# Tuning a nanobody against a Streptomyces BON domain

The surface this nanobody covers is a helix and a neighboring strand on a BON domain-containing protein from Streptomyces. It offers charged side chains, nonpolar patches and exposed backbone.

Target sequence: MLQALIRDDAGIRAEVEATVETTRPPADRDAVQVAVRDGIVELTGRMPTATARRLLAEIERIADVIEVKNLLGSGT

Starting nanobody: QVQLQESGGGLVQAGGSLRLSCAASERTDDLYAMGWFRQGPGKEREFAAAISLLSGKTYYADSVKGRFTISRDNDKNTVYLQMNSLKPDDTAVYYCAAITLSNTTLVRRESSYDYWGQGTQVTVSS

Predicted starting complex, target first:
Amino acid sequence: MLQALIRDDAGIRAEVEATVETTRPPADRDAVQVAVRDGIVELTGRMPTATARRLLAEIERIADVIEVKNLLGSGT
Amino acid sequence: QVQLQESGGGLVQAGGSLRLSCAASERTDDLYAMGWFRQGPGKEREFAAAISLLSGKTYYADSVKGRFTISRDNDKNTVYLQMNSLKPDDTAVYYCAAITLSNTTLVRRESSYDYWGQGTQVTVSS
Repeated sequence: MLQALIRDDAGIRAEVEATVETTRPPADRDAVQVAVRDGIVELTGRMPTATARRLLAEIERIADVIEVKNLLGSGT
Repeated sequence: QVQLQESGGGLVQAGGSLRLSCAASERTDDLYAMGWFRQGPGKEREFAAAISLLSGKTYYADSVKGRFTISRDNDKNTVYLQMNSLKPDDTAVYYCAAITLSNTTLVRRESSYDYWGQGTQVTVSS
């Protein structure tokens, strides 16, 4: 059975948020916000480029994610 | 700056195949994705296919899904578009384009693409 059409955005958001938490230190997690609508994941905030690349690669592989909208700015 | 060079366009009969290539001028670790857009006679430019350079995830417009395959050669900064079962409606100028990891990664959106090739003509005769 195809799971992509029945998995709601809340489940995707939870998995993305867990991925964000794993990818960077907890002290920095307030700088990244996650929104999910219709399988499209939106990321806002700031993150170093190398970390953002790893995060995007991991999120793209999450089941039922259709696209990732990266609005993260470069970190210092 | 990244320069993109398309090749492989030409004239082909309906039902035939062509393989387009797009080479980036230099190795760029800043690129997120590369893709293909096309503009047919009298039409707006539209998304055809893209591939993430981070994960290898592929994206296709519904009109080409199952007939076109996008792929990449990680060692050569090159992406390919294999076009099979070509129809006259596939006649277009095909543009290679690339997204940097600066702001947005919406691969189906023309406005997400920072670099563009000059285009290569594909003509499918009946």

Numbering runs sequentially along each chain, without an antibody scheme. All structures and binding effects here are computed, and none has been tested by experiment.

At the start, the binder's CDR1 and CDR2 loops meet the target helix around Arg53 and Glu60, while CDR3 follows the strand from Glu67 to Asn70. Each variant is built on the current lead, initially the starting nanobody, and compared with it. Every substitution is in the binder.

## What happens with asparagine 103 to tyrosine and arginine 108 to lysine?

The modelled interface deteriorates. In CDR3, Asn103 only grazes target Asn70, and the tyrosine rests against Leu71 instead. Binder Arg108 makes a salt bridge and a backbone hydrogen bond with target Glu67, which the shorter lysine hardly reaches. That loss may outweigh the new packing, and neither substitution is kept.

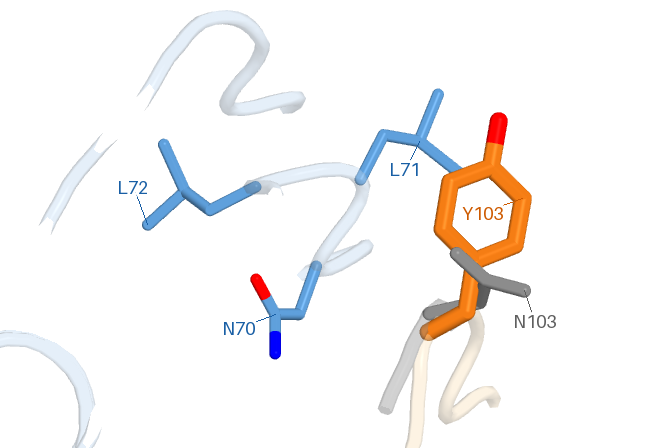
Asparagine 103 to tyrosine, with the old side chain gray, the new one orange and target Asn70, Leu71 and Leu72 blue. The close-ups each come from a single predicted structure, whose polar contacts are dashed; the description keeps to bonds found in a majority of the models.

## How do serine 55 to lysine and threonine 105 to asparagine fare?

The pair is predicted to be severely damaging. In the current lead, CDR2's Ser55 sits against target Ala57 and hydrogen-bonds to Glu60, while CDR3's Thr105 bonds to the backbone of target Val68 and Asn70. The variant has no reliable placement, so its contacts are unknown. Lysine complements glutamate in charge but may be too long here.

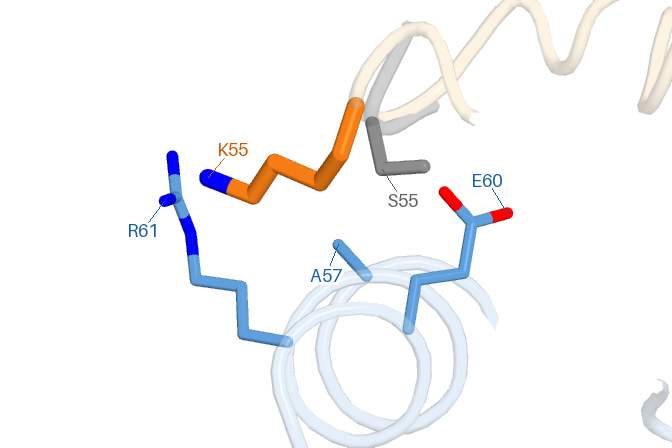
Serine 55 to lysine beside target Ala57, Glu60 and Arg61.

## What about tyrosine 32 to arginine, serine 55 to lysine and leucine 101 to lysine?

This variant is expected to be a much weaker binder, and its position is uncertain. CDR1's Tyr32 ordinarily packs against target Glu60 and, like Ser55, hydrogen-bonds to it. CDR3's Leu101 leans on target Arg53, where a lysine could suffer charge repulsion.

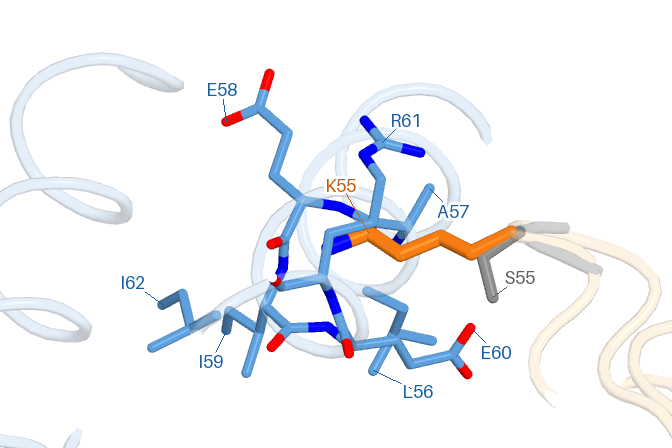
Serine 55 to lysine, overlaid on the earlier design's pose, with target residues Leu56 through Ile62.

## What follows from leucine 31 to arginine, serine 52 to asparagine and valine 107 to tyrosine?

The combination is computed to be strongly unfavorable, with no dependable binding geometry. In the current lead, CDR1's Leu31 brushes target Arg53, CDR2's Ser52 hydrogen-bonds to Glu60, and the backbone of CDR3's Val107 bonds to Glu67. Every replacement is larger, so crowding is plausible, as is repulsion between the arginines.

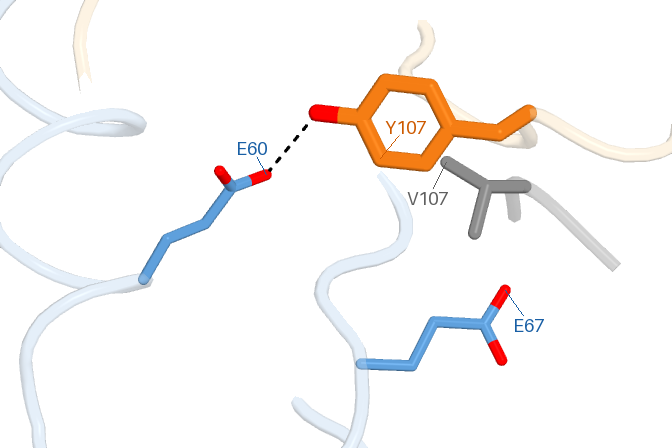
Valine 107 to tyrosine, with target Glu60 and Glu67.

## Where do tyrosine 59 to tryptophan and leucine 101 to lysine lead?

The modelled interface deteriorates sharply, leaving the arrangement unresolved. CDR2's Tyr59, which lies against target Glu67, gives way to a broader ring. Lysine again replaces the leucine beside target Arg53, making it a suspect, although it never appears alone.

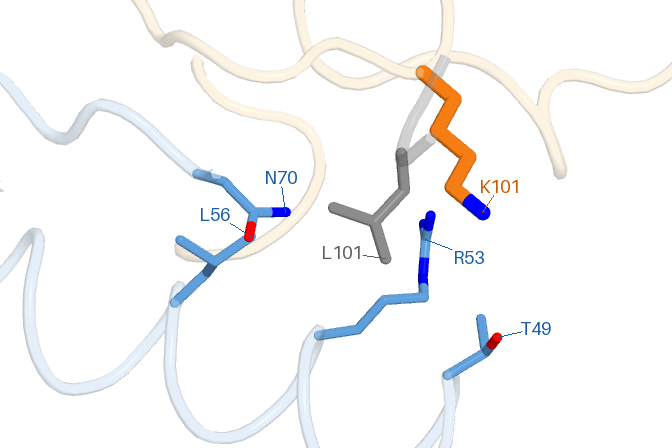
Leucine 101 to lysine among target Thr49, Arg53, Leu56 and Asn70.

## What is the effect of leucine 54 to tyrosine and threonine 104 to valine?

Together they are predicted to be damaging, and the variant cannot be placed with confidence. CDR2's Leu54 nestles among target Arg53, Leu56 and Ala57, a patch that may suit a flexible aliphatic chain better than a rigid ring. CDR3's Thr104, which loses its hydroxyl, only skims target Lys69 and Asn70 in the current lead.

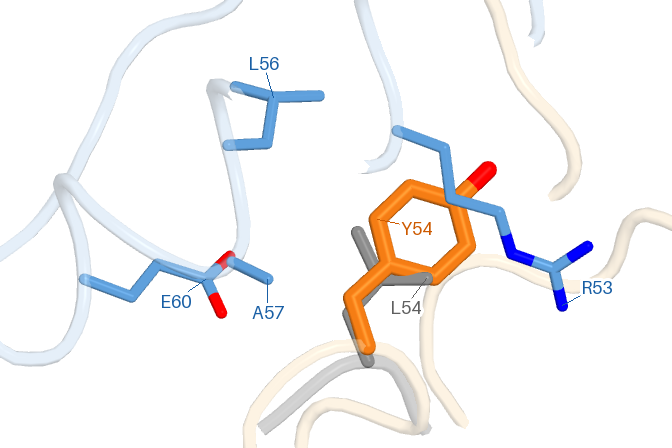
Leucine 54 to tyrosine near target Arg53, Leu56, Ala57 and Glu60.

## How about serine 55 to phenylalanine, serine 102 to methionine and valine 107 to alanine?

A far weaker binder is expected, and no clear pose emerges. Phenylalanine cannot supply Ser55's hydrogen bond to target Glu60 and needs much more room. The CDR3 changes are harder to read, since Ser102 has no consistent partner and Val107 bonds to target Glu67 through backbone that alanine retains.

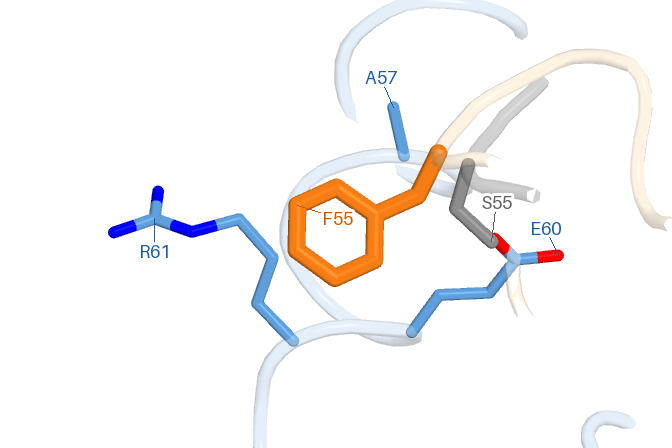
Serine 55 to phenylalanine beside target Ala57, Glu60 and Arg61.

## What comes of leucine 54 to tryptophan and threonine 105 to methionine?

The result is computed to be unfavorable. Trp54 keeps contact with target Arg53 and Leu56 but loses Ala57. Met105 packs against target Leu56 and Asn70, giving up threonine's hydrogen bonds to the strand, and binder Leu101 no longer rests on Arg53. Added nonpolar bulk apparently fails to repay these losses.

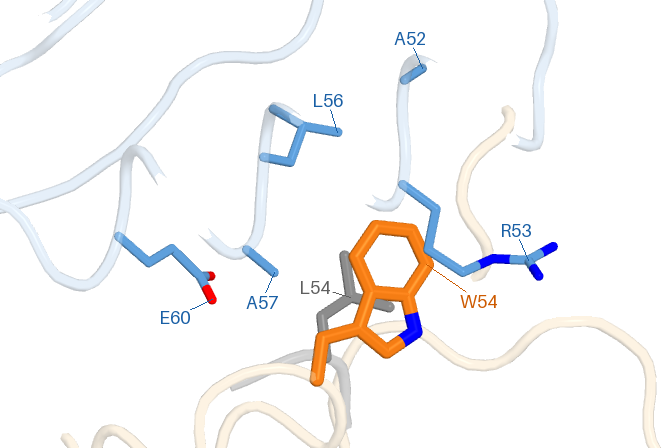
Leucine 54 to tryptophan, with target Ala52, Arg53, Leu56, Ala57 and Glu60.

## How does the binder take leucine 54 to phenylalanine, leucine 101 to asparagine and asparagine 103 to aspartate?

The modelled interface deteriorates, and the docking is uncertain. Both leucines that flank target Arg53 are replaced, by a ring and a polar amide, possibly disturbing the packing along its hydrocarbon stem. Position 103, in only light contact with target Asn70, acquires a charge of unknown effect.

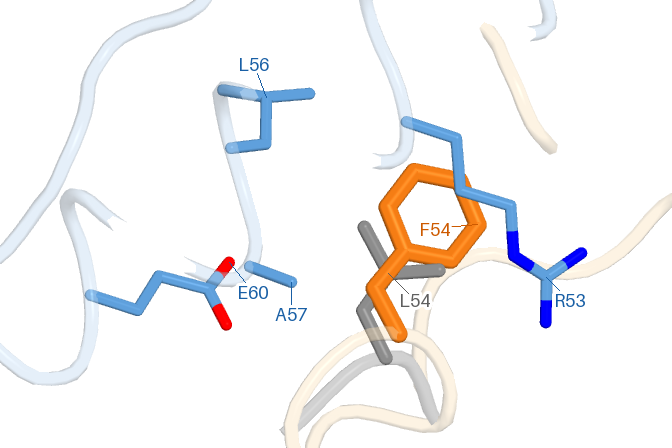
Leucine 54 to phenylalanine near target Arg53, Leu56, Ala57 and Glu60.

## What do tyrosine 59 to aspartate, leucine 101 to proline and leucine 106 to alanine do?

They are predicted to be highly damaging, with no trustworthy pose. The side chains removed all pack against the target: Tyr59 on Glu67, Leu101 on Arg53, and CDR3's Leu106 on Glu67 and Lys69. Proline may also distort CDR3, but the effects cannot be separated.

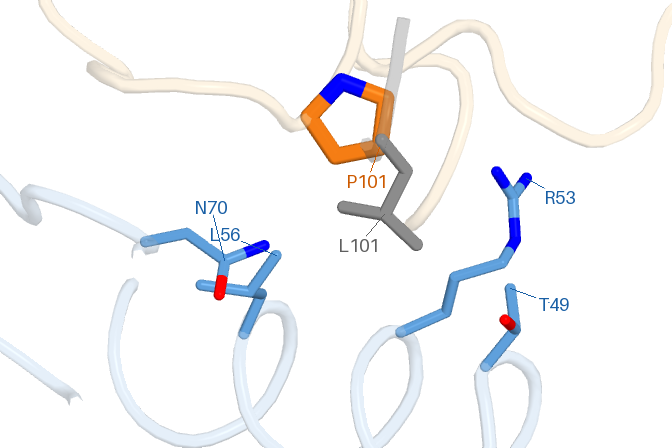
Leucine 101 to proline among target Thr49, Arg53, Leu56 and Asn70.

## What happens with lysine 57 to arginine and tyrosine 59 to lysine?

This CDR2 variant is expected to be a weaker binder. Lys57 packs against target Glu60 and bonds to the backbone of Val65, whereas arginine bonds to the backbone of both. Lys59 replaces ring packing with a salt bridge to target Glu67 and a bond to the Ile66 backbone.

Binder Leu101 gains a backbone bond to target Asn70, but binder Arg108 loses its salt bridge to Glu67. The new lysine may simply take over an existing partner, though the contacts do not fully explain the decline.

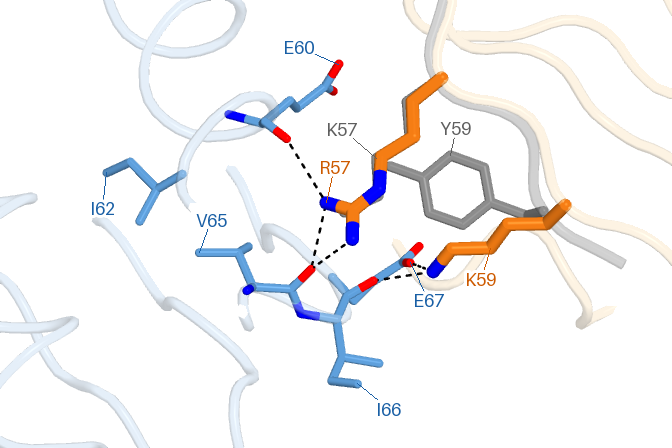
Lysine 57 to arginine and tyrosine 59 to lysine, with target Glu60, Val65, Ile66 and Glu67.

## How do tyrosine 32 to isoleucine and serine 52 to aspartate turn out?

The pair is computed to be very unfavorable, with no settled orientation. Both original residues hydrogen-bond to target Glu60. Isoleucine also removes the ring that lies against it, and aspartate brings a negative charge likely to repel it.

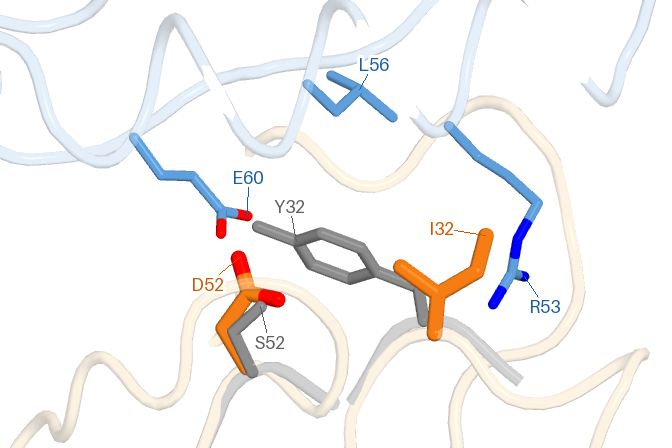
Tyrosine 32 to isoleucine and serine 52 to aspartate, overlaid on the earlier design's pose, with target Arg53, Leu56 and Glu60.

## What about tyrosine 59 to aspartate and serine 102 to tyrosine?

The modelled interface improves, and this variant becomes the current lead. Asp59 gives up the packing on target Glu67 and has no stable partner. Tyr102, however, reaches surface that serine leaves unused, hydrogen-bonding to target Thr49 and lying against Leu72 and Ser74.

The binder also shifts. Its Leu31 backbone now bonds to target Arg53, and the backbones of Leu101 and Asn103 bond to Asn70. Binder Ser55 stops packing on Glu60, while Lys57 and Thr105 lose their bonds to target Val65 and Asn70, respectively. Tyrosine's reach and hydroxyl offer a plausible explanation, but aspartate may contribute to the shift.

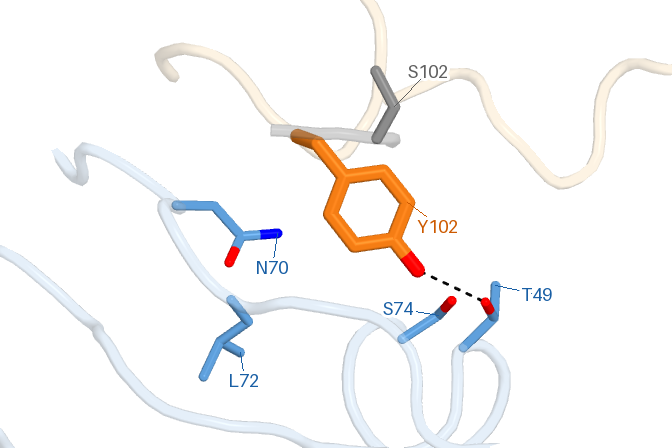
Serine 102 to tyrosine, with target Thr49, Asn70, Leu72 and Ser74.

## What is the effect of threonine 28 to valine, aspartate 29 to glutamate and tyrosine 32 to phenylalanine?

These CDR1 substitutions are predicted to be advantageous, and all join the current lead. Thr28 makes only glancing contact with target Arg53, whereas Val28 hydrogen-bonds to it through the backbone. Glu29 preserves aspartate's backbone bond to the same arginine.

Phe32 loses the hydrogen bond to target Glu60 but keeps the packing, so the hydroxyl seems dispensable in this setting. The loop may fit better around Arg53, though no single substitution can be credited.

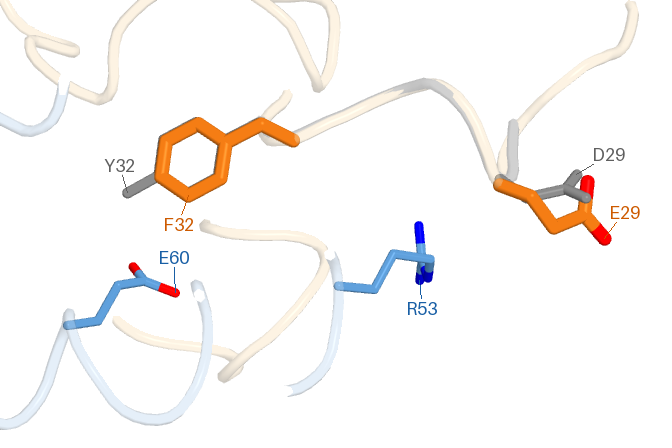
Aspartate 29 to glutamate and tyrosine 32 to phenylalanine, with target Arg53 and Glu60.

## What follows from serine 52 to leucine and leucine 54 to isoleucine?

The modelled interface deteriorates severely, and the binder's placement becomes doubtful. Leucine cannot make Ser52's hydrogen bond to target Glu60. Isoleucine branches closer to the backbone than Leu54 does and may fit less well among target Arg53, Leu56 and Ala57.

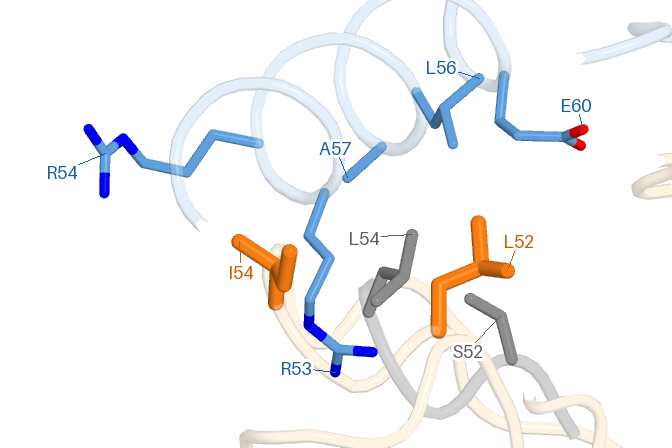
Serine 52 to leucine and leucine 54 to isoleucine, with target Arg53, Leu56, Ala57 and Glu60.

## How do leucine 101 to asparagine and threonine 105 to phenylalanine fare?

This variant is expected to be a much weaker binder. In the current lead, Leu101 packs against target Arg53 and Leu56 and makes a backbone bond to Asn70, but asparagine holds no lasting contact. Thr105 lies against target Val68 and bonds to its backbone, while phenylalanine moves to Glu60.

Binder Phe32 loses Glu60, and Tyr102 loses Thr49 and Leu72. CDR2 gains contacts with target Ala57 and Glu60, apparently too little to offset the loosened CDR3.

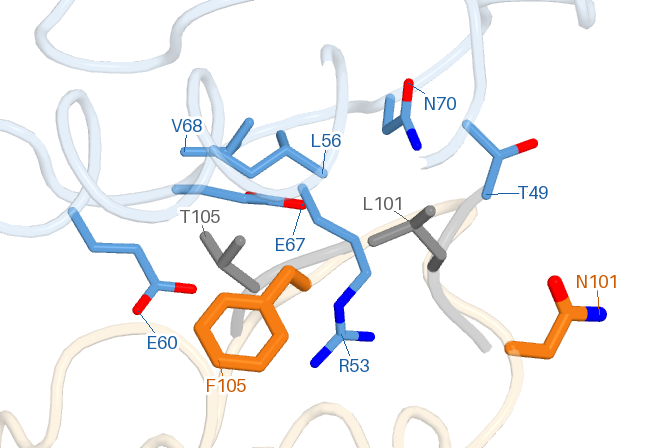
Leucine 101 to asparagine and threonine 105 to phenylalanine, with target Arg53, Leu56, Glu60, Val68 and Asn70.

## Which design comes out ahead?

The best design carries Val28, Glu29, Phe32, Asp59 and Tyr102. It is predicted to be a far stronger binder than the start, with moderate confidence in the modelled interface.

Final sequence: QVQLQESGGGLVQAGGSLRLSCAASERVEDLFAMGWFRQGPGKEREFAAAISLLSGKTDYADSVKGRFTISRDNDKNTVYLQMNSLKPDDTAVYYCAAITLYNTTLVRRESSYDYWGQGTQVTVSS

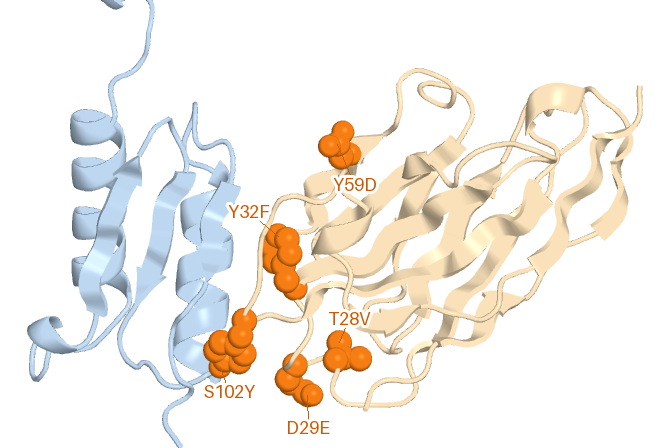
The final complex, with the target pale blue, the binder pale orange and side chains that differ from the start as orange spheres.

## What does this target want from a binder?

Along the helix, the predictions favor CDR1 backbone bonds to target Arg53 from positions 28, 29 and 31, with leucines at 54 and 101 packing against Arg53 and Leu56. Target Glu60 appears best served by small hydroxyl side chains at binder positions 52 and 55 and an aromatic ring at 32.

Along the strand, they favor CDR3 pairing with the target backbone, through Asn103 at Asn70 and Thr105 at Val68. Binder Thr104, Leu106 and Arg109 meet target Glu67 with a hydrogen bond, packing and a salt bridge, respectively. A tyrosine at 102 extends the interface to target Thr49 and Leu72.

The predictions argue against larger residues at 52 and 55, rings or isoleucine at 54, lysine, asparagine or proline at 101, and replacing Thr105. These are inferences from combined substitutions, and context matters: Asp59 appears both in a heavily disfavored variant and in the best design.